The target is a tetratricopeptide repeat protein from Actinomycetes.

Target sequence: MIQGQDCSFDSSGNDPGRPHGDVYDWFQRGSRLLKEGSPAAAAALLERAAEAEPESRSIREALARAQFNSRQYARAVDSFRLIVAANPTEDYAYFGLGLSLWRTGDMEAAQEPLAIAVAMRPDQRHYVSALNSVRATLRARRAS

Starting binder sequence: DREKNEAFLSKARAIASNDDLSPETKAEAIRALVRVFRSEPGFTLSPESLRTAERYLEEFERQA

All structures and outcomes here are computed, so every statement about binding is a prediction and none is a measurement.

Trial 1 makes the substitution A29→S in the binder's second helix, where the alanine rests against target A119. The change is expected to reduce affinity. The variant cannot be placed reliably on the target, but a hydroxyl is probably a poor replacement in a close, nonpolar contact.

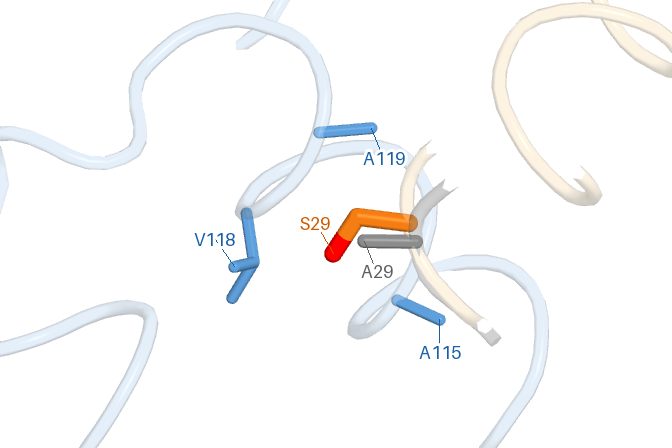
A29→S beside target A115, V118 and A119, with the old side chain in gray, the new one in orange and target residues in blue. Here and below, any dashes link polar atoms that lie close in one sampled model; some don't hold up in repeat predictions, and the text doesn't count them.

Trial 2 returns to the starting design, which serves as the template until something improves on it, and tries K11→D in the first helix. The lysine lies against target M120 and hydrogen-bonds to its backbone. The modelled interaction gets much weaker, and no dependable pose emerges. Aspartate presumably has neither the length to cover the methionine nor a donor for the backbone carbonyl.

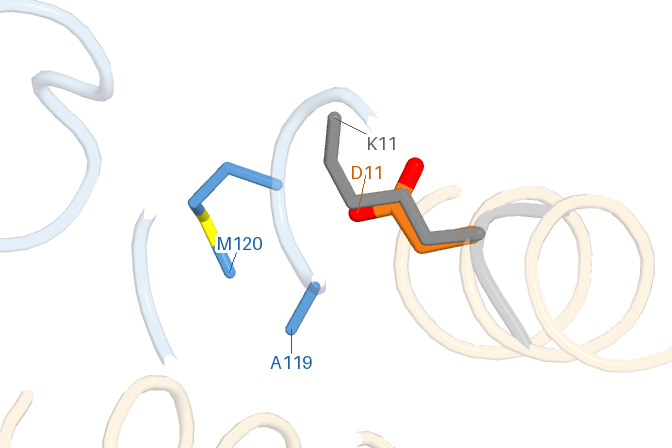
K11→D, laid onto the earlier design's pose, near target A119 and M120.

In trial 3, L33→A shortens a second-helix leucine that contacts target A119. This is predicted to be strongly deleterious. The binding mode becomes uncertain, suggesting that the starting interface depends on the leucine's nonpolar bulk.

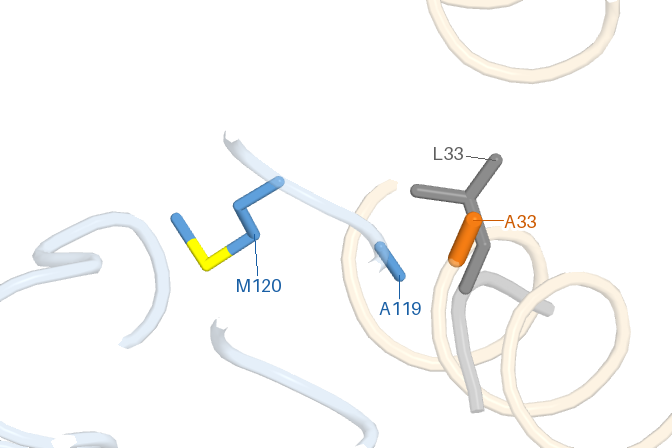
L33→A with target A119 and M120.

Trial 4 replaces the same leucine, the neighbor of target A119, through L33→M. The variant underperforms in silico, though less severely than the alanine version. Its placement is also doubtful. Methionine keeps the hydrophobic character, but its flexible, unbranched chain may fill the space less well.

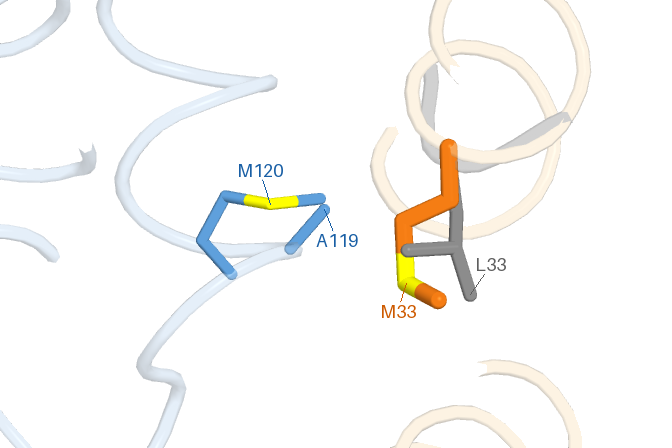
L33→M, laid onto the earlier design's pose, near target A119 and M120.

Trial 5 tries L33→H, again at the contact with target A119. It is expected to be a much weaker binder, and the model settles on no convincing complex. A flat, polar ring is probably ill suited to this nonpolar spot. The template keeps its leucine.

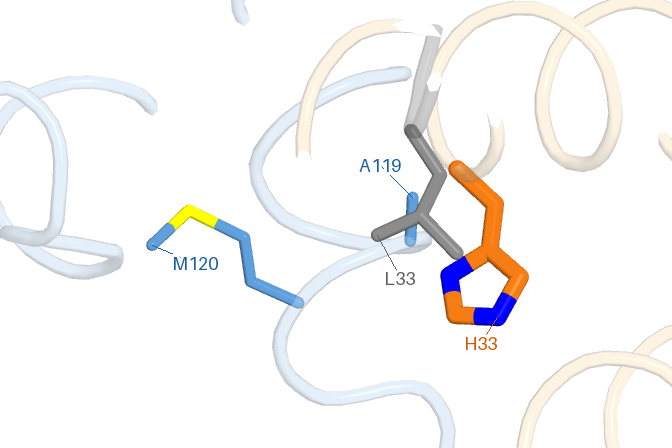
L33→H with target A119 and M120.

In trial 6, A29→G removes the methyl group that meets target A119. The modelled interaction gets weaker, with no trustworthy pose to inspect. Glycine gives up the contact surface and tends to loosen a helix, and either effect could matter.

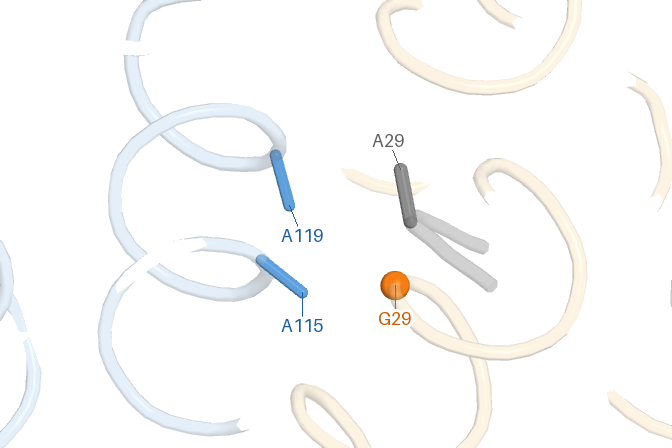
A29→G with target A115 and A119.

Trial 7 combines L21→P with A29→G. Binder L21 sits in the loop between the first two helices and touches target V128, while A29 meets target A119. The pair is predicted to be deleterious, and its docking is unresolved. Glycine alone already does harm in the model, so little can be said about the proline except that it brings no rescue.

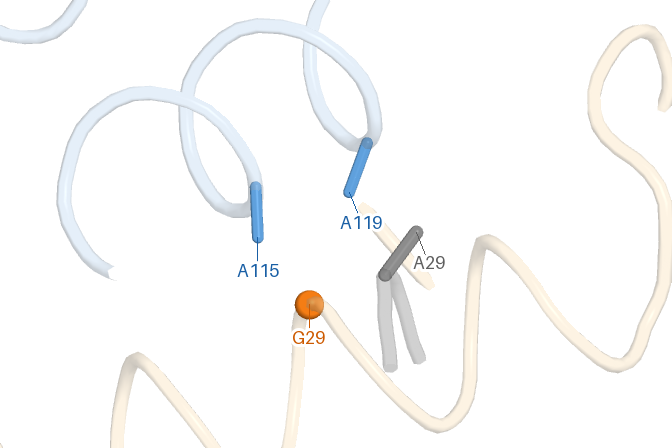
The A29→G substitution of trial 7, with target A115 and A119.

Trial 8 tests T25→D in the second helix, where the threonine only grazes target L131, N132 and R135. The substitution is expected to reduce affinity. An aspartate might in principle pair with R135, but there is no reliable structure to show that. The cost may come from bringing a charge close to L131.

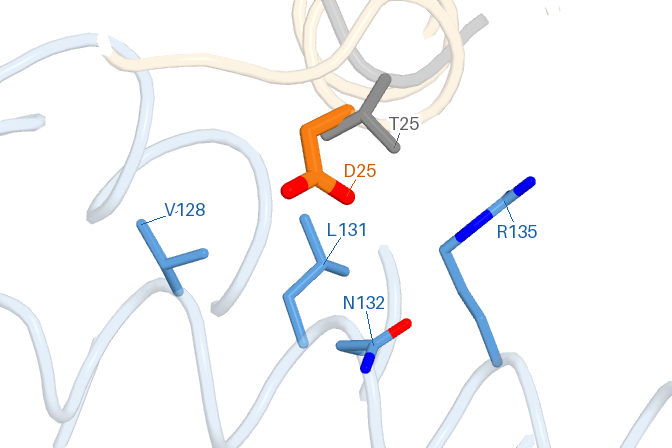
T25→D with target V128, L131, N132 and R135.

Trial 9 pairs L21→F with A29→R, enlarging the residues that contact target V128 and A119 respectively. The variant underperforms badly in silico and finds no clear position on the target. Arginine would be hard to fit into an alanine's space, although the two substitutions cannot be judged separately.

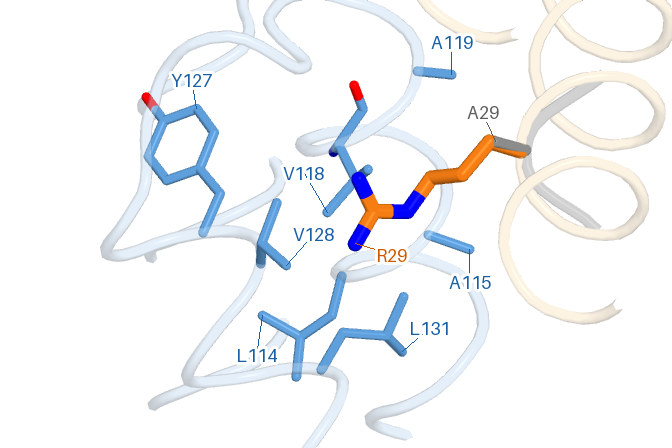
A29→R, laid onto the earlier design's pose, among target residues including A115, V118, A119, Y127 and L131.

Trial 10 introduces A14→N in the first helix and F37→Y in the second. The alanine just brushes target P122, and the phenylalanine is equally marginal against target M120. Together they are expected to enhance affinity greatly, and this design becomes the template. The contacts do not explain the gain. Both new side chains remain peripheral, while binder K11 loses its hydrogen bond to M120 and binder I15 loses its contact with P122. Each substitution adds a polar group at the rim, but neither can be credited alone.

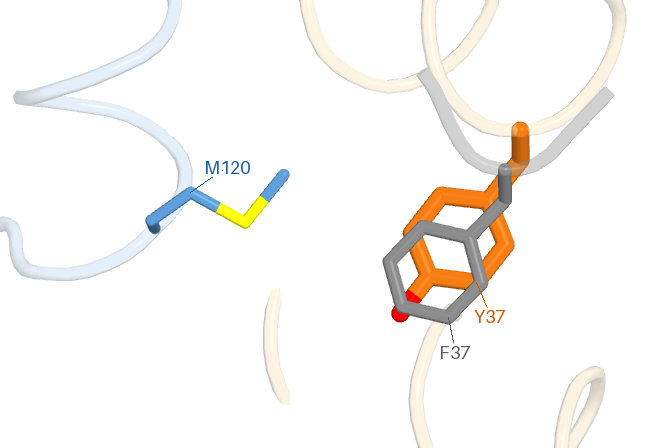
F37→Y beside target M120.

Trial 11 makes E40→I in the loop after the second helix, where the glutamate has no consistent partner on the target. The variant outperforms the template in silico and replaces it. I40 lies against target P88, and binder Y37 now contacts the adjacent T89, although a hydrogen bond from binder T25 to target N132 disappears. A branched hydrocarbon suits the face of a proline ring, so the likely benefit is an extension of the nonpolar interface onto this target loop.

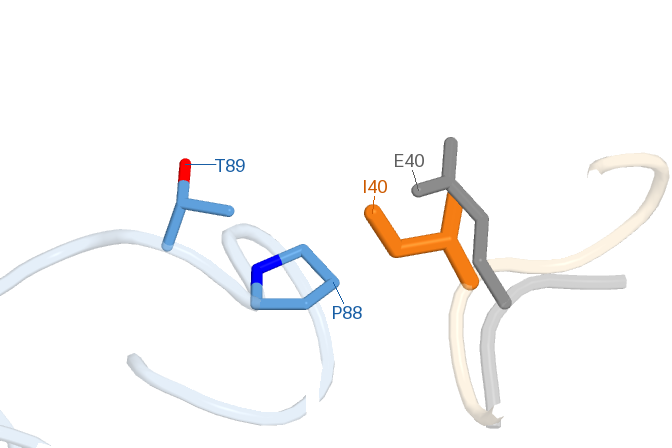
E40→I with target P88 and T89.

In trial 12, A32→L enlarges a second-helix residue that sits on target A115 and I116. The modelled interaction gets stronger, and the leucine is carried forward along with N14, Y37 and I40. L32 keeps the same partners and probably covers them more fully. Its surroundings adjust, with binder L21 gaining target V118 and binder L33 leaving A119, so that its partner is now M120. Binder E28 comes off A115, and T25 loses a hydrogen bond to target R135.

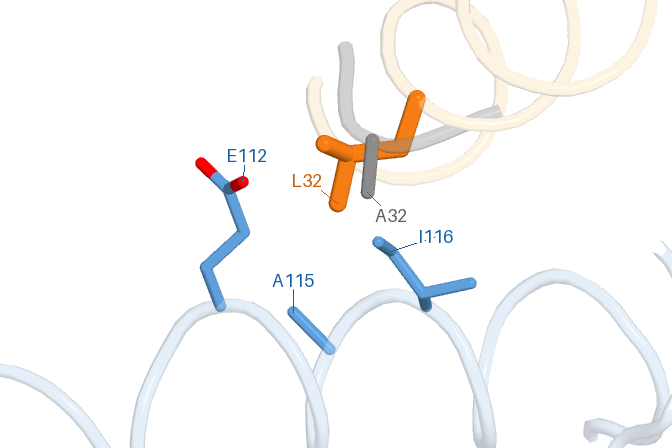
A32→L with target E112, A115 and I116.

Trial 13 applies L33→R to this template, in which the leucine leans on target M120. The result is expected to be a weaker binder. R33 touches both A119 and M120 and hydrogen-bonds to the A119 backbone, and binder I15 and V36 pick up target P122 and T89. However, the first helix loses the contacts of K11 with M120, N14 with P122 and I15 with A119, and K11 ends up near the like charge of target R121. The new hydrogen bond apparently does not pay for that disturbance.

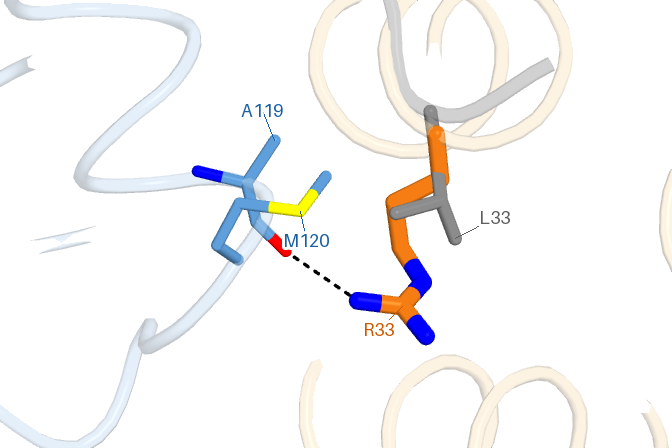
L33→R with target A119 and M120.

Trial 14 combines L21→F and Y37→M. The leucine touches target V118 and V128, and the tyrosine rests on target T89. This is predicted to be strongly deleterious. F21 keeps V118 but trades V128 for P122, M37 hardly reaches T89, and binder L33 comes away from M120. Both ends of the interface seem to fit less well, and the loss cannot be assigned to either substitution alone.

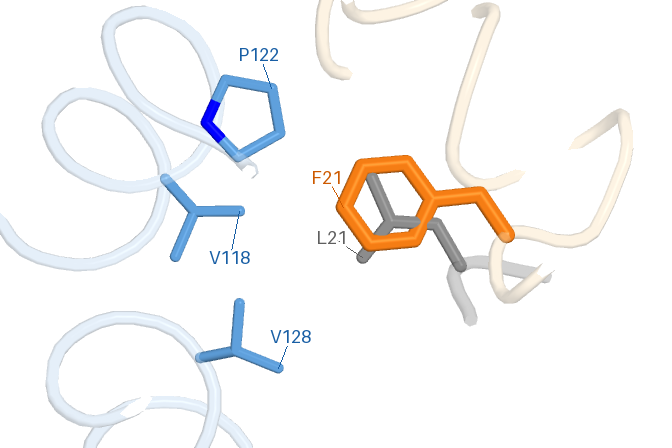
L21→F with target V118, P122 and V128.

Trial 15 revisits L33→A, now removing a leucine that contacts target M120. This time it is predicted to be neutral, and the template stays as it is. A33 makes only glancing contact with A119 and M120, while binder V36 gains T89. The same substitution was very costly in the starting design, so the changes since then, perhaps including the larger L32 next door, seem to have made the interface less dependent on this side chain.

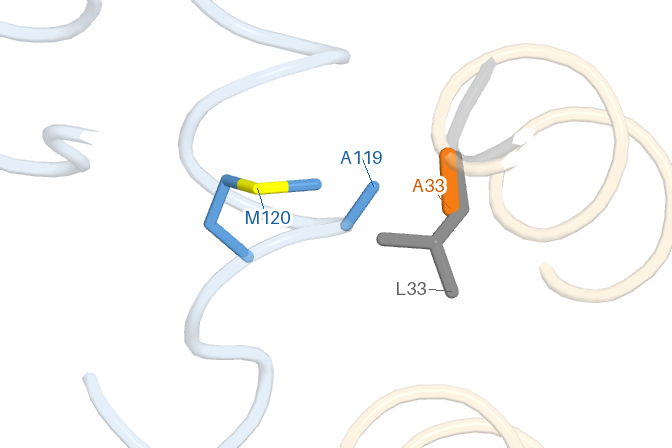
L33→A in the later template, with target A119 and M120.

Trial 16 puts A29→P into the second helix, at the alanine facing target A119. The variant underperforms in silico. Proline still touches A119, but binder N14 loses P122 and binder L21 loses both V118 and V128. Lacking a backbone NH, proline may distort the helix enough to displace the preceding loop.

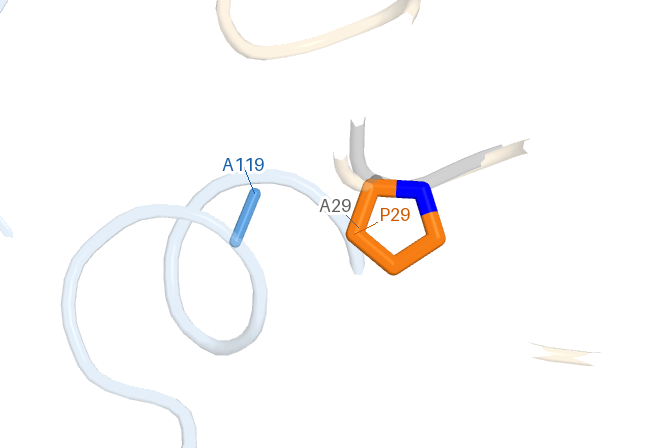
A29→P beside target A119.

Trial 17 tries A29→D at that same contact with target A119. The substitution is expected to reduce affinity sharply. D29 stays against A119 and binder V36 gains T89, but N14 and L21 lose their contacts with P122 and V118, and binder N18 no longer hydrogen-bonds to the P122 backbone. A carboxylate is probably expensive to bury here. Taken with serine, glycine and proline, it points to a site that favors a small, nonpolar, helix-forming residue.

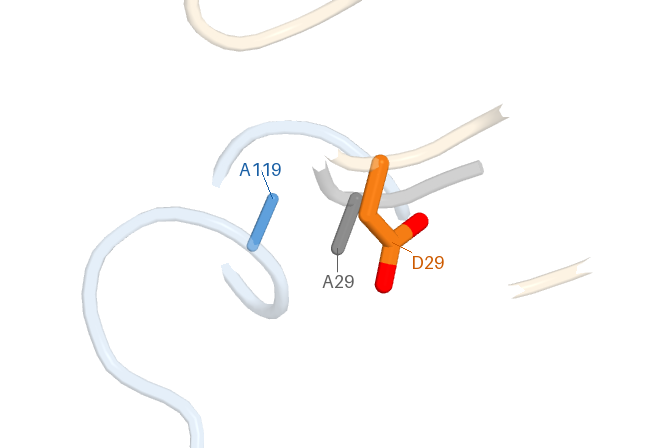
A29→D beside target A119.

Trial 18 joins K11→L to V36→F. The lysine lies along target M120, and the valine nestles among target P88, I116 and M120. The modelled interaction gets far weaker, and the complex can no longer be modelled with confidence. Phenylalanine may overfill the valine's site, or leucine may be a poor substitute for the long lysine. The trial does not distinguish these possibilities.

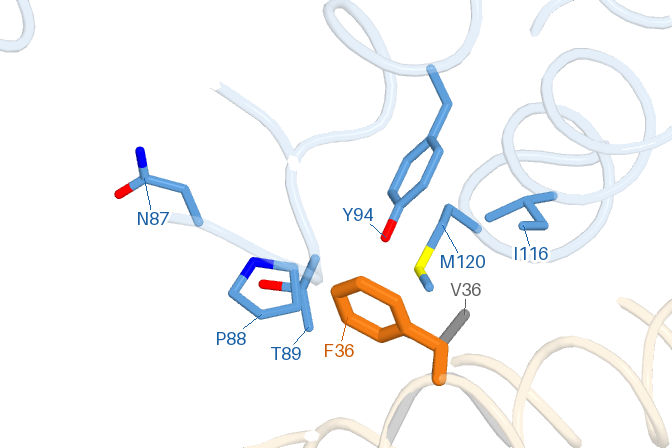
V36→F, laid onto the earlier design's pose, among target residues including P88, T89, Y94, I116 and M120.

Trial 19 makes I15→V, trimming a first-helix residue that contacts target A119. It is predicted to be neutral and is not kept. V15 touches both A119 and P122, while binder N18 gains packing against P122 and L33 regains A119. Small adjustments seem to make up for the missing carbon.

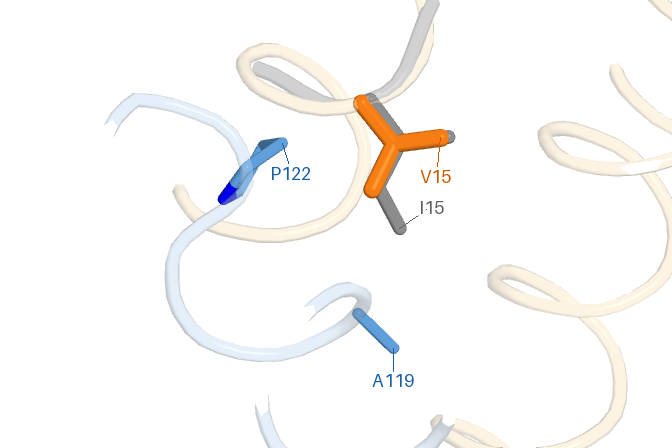
I15→V with target A119 and P122.

The best design overall is the template from trial 12, carrying A14→N, A32→L, F37→Y and E40→I. It is expected to be a much stronger binder than the starting design, and its interface is modelled with confidence.

Final binder sequence: DREKNEAFLSKARNIASNDDLSPETKAEAIRLLVRVYRSIPGFTLSPESLRTAERYLEEFERQA

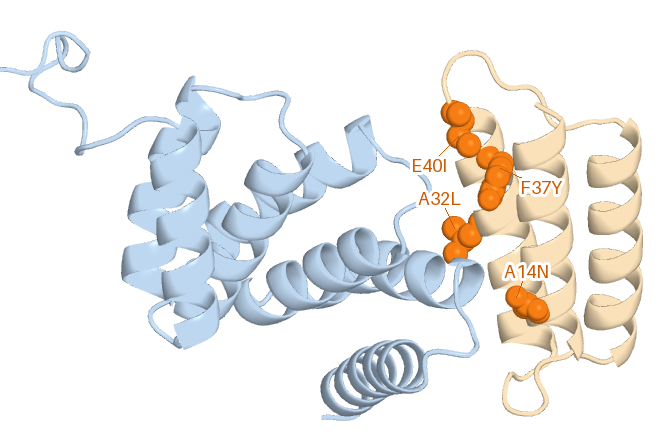
The final complex, with the target in pale blue, the binder in pale orange and the side chains that differ from the start as orange spheres.

The predictions favor a binder that lays closely fitted nonpolar side chains along target A115, I116, A119 and M120. Binder position 29 is best left as alanine against A119, whereas position 32 benefits from leucine over A115 and I116. Leucine is the safest choice at 33, although the improved interface tolerates alanine, and either isoleucine or valine serves at 15. At one end, the favored design covers target P88 and T89 with V36, Y37 and especially the hydrophobic I40. At the other, L21 meets V118 and V128, N14 rests on P122, and N18 hydrogen-bonds to that proline's backbone. Binder K11 lies along M120, and salt bridges link binder E28 to target R135 and binder R35 to target E112, though those pairs were never varied.

The predictions argue against aspartate at binder positions 11, 25 and 29, against serine, glycine or proline at 29, and against histidine, arginine or methionine at 33. Phenylalanine at 21 or 36 deserves caution, though it appears only in paired substitutions. In these models, added bulk helps where the target offers uncovered nonpolar surface, and contacts that are already snug are best left alone.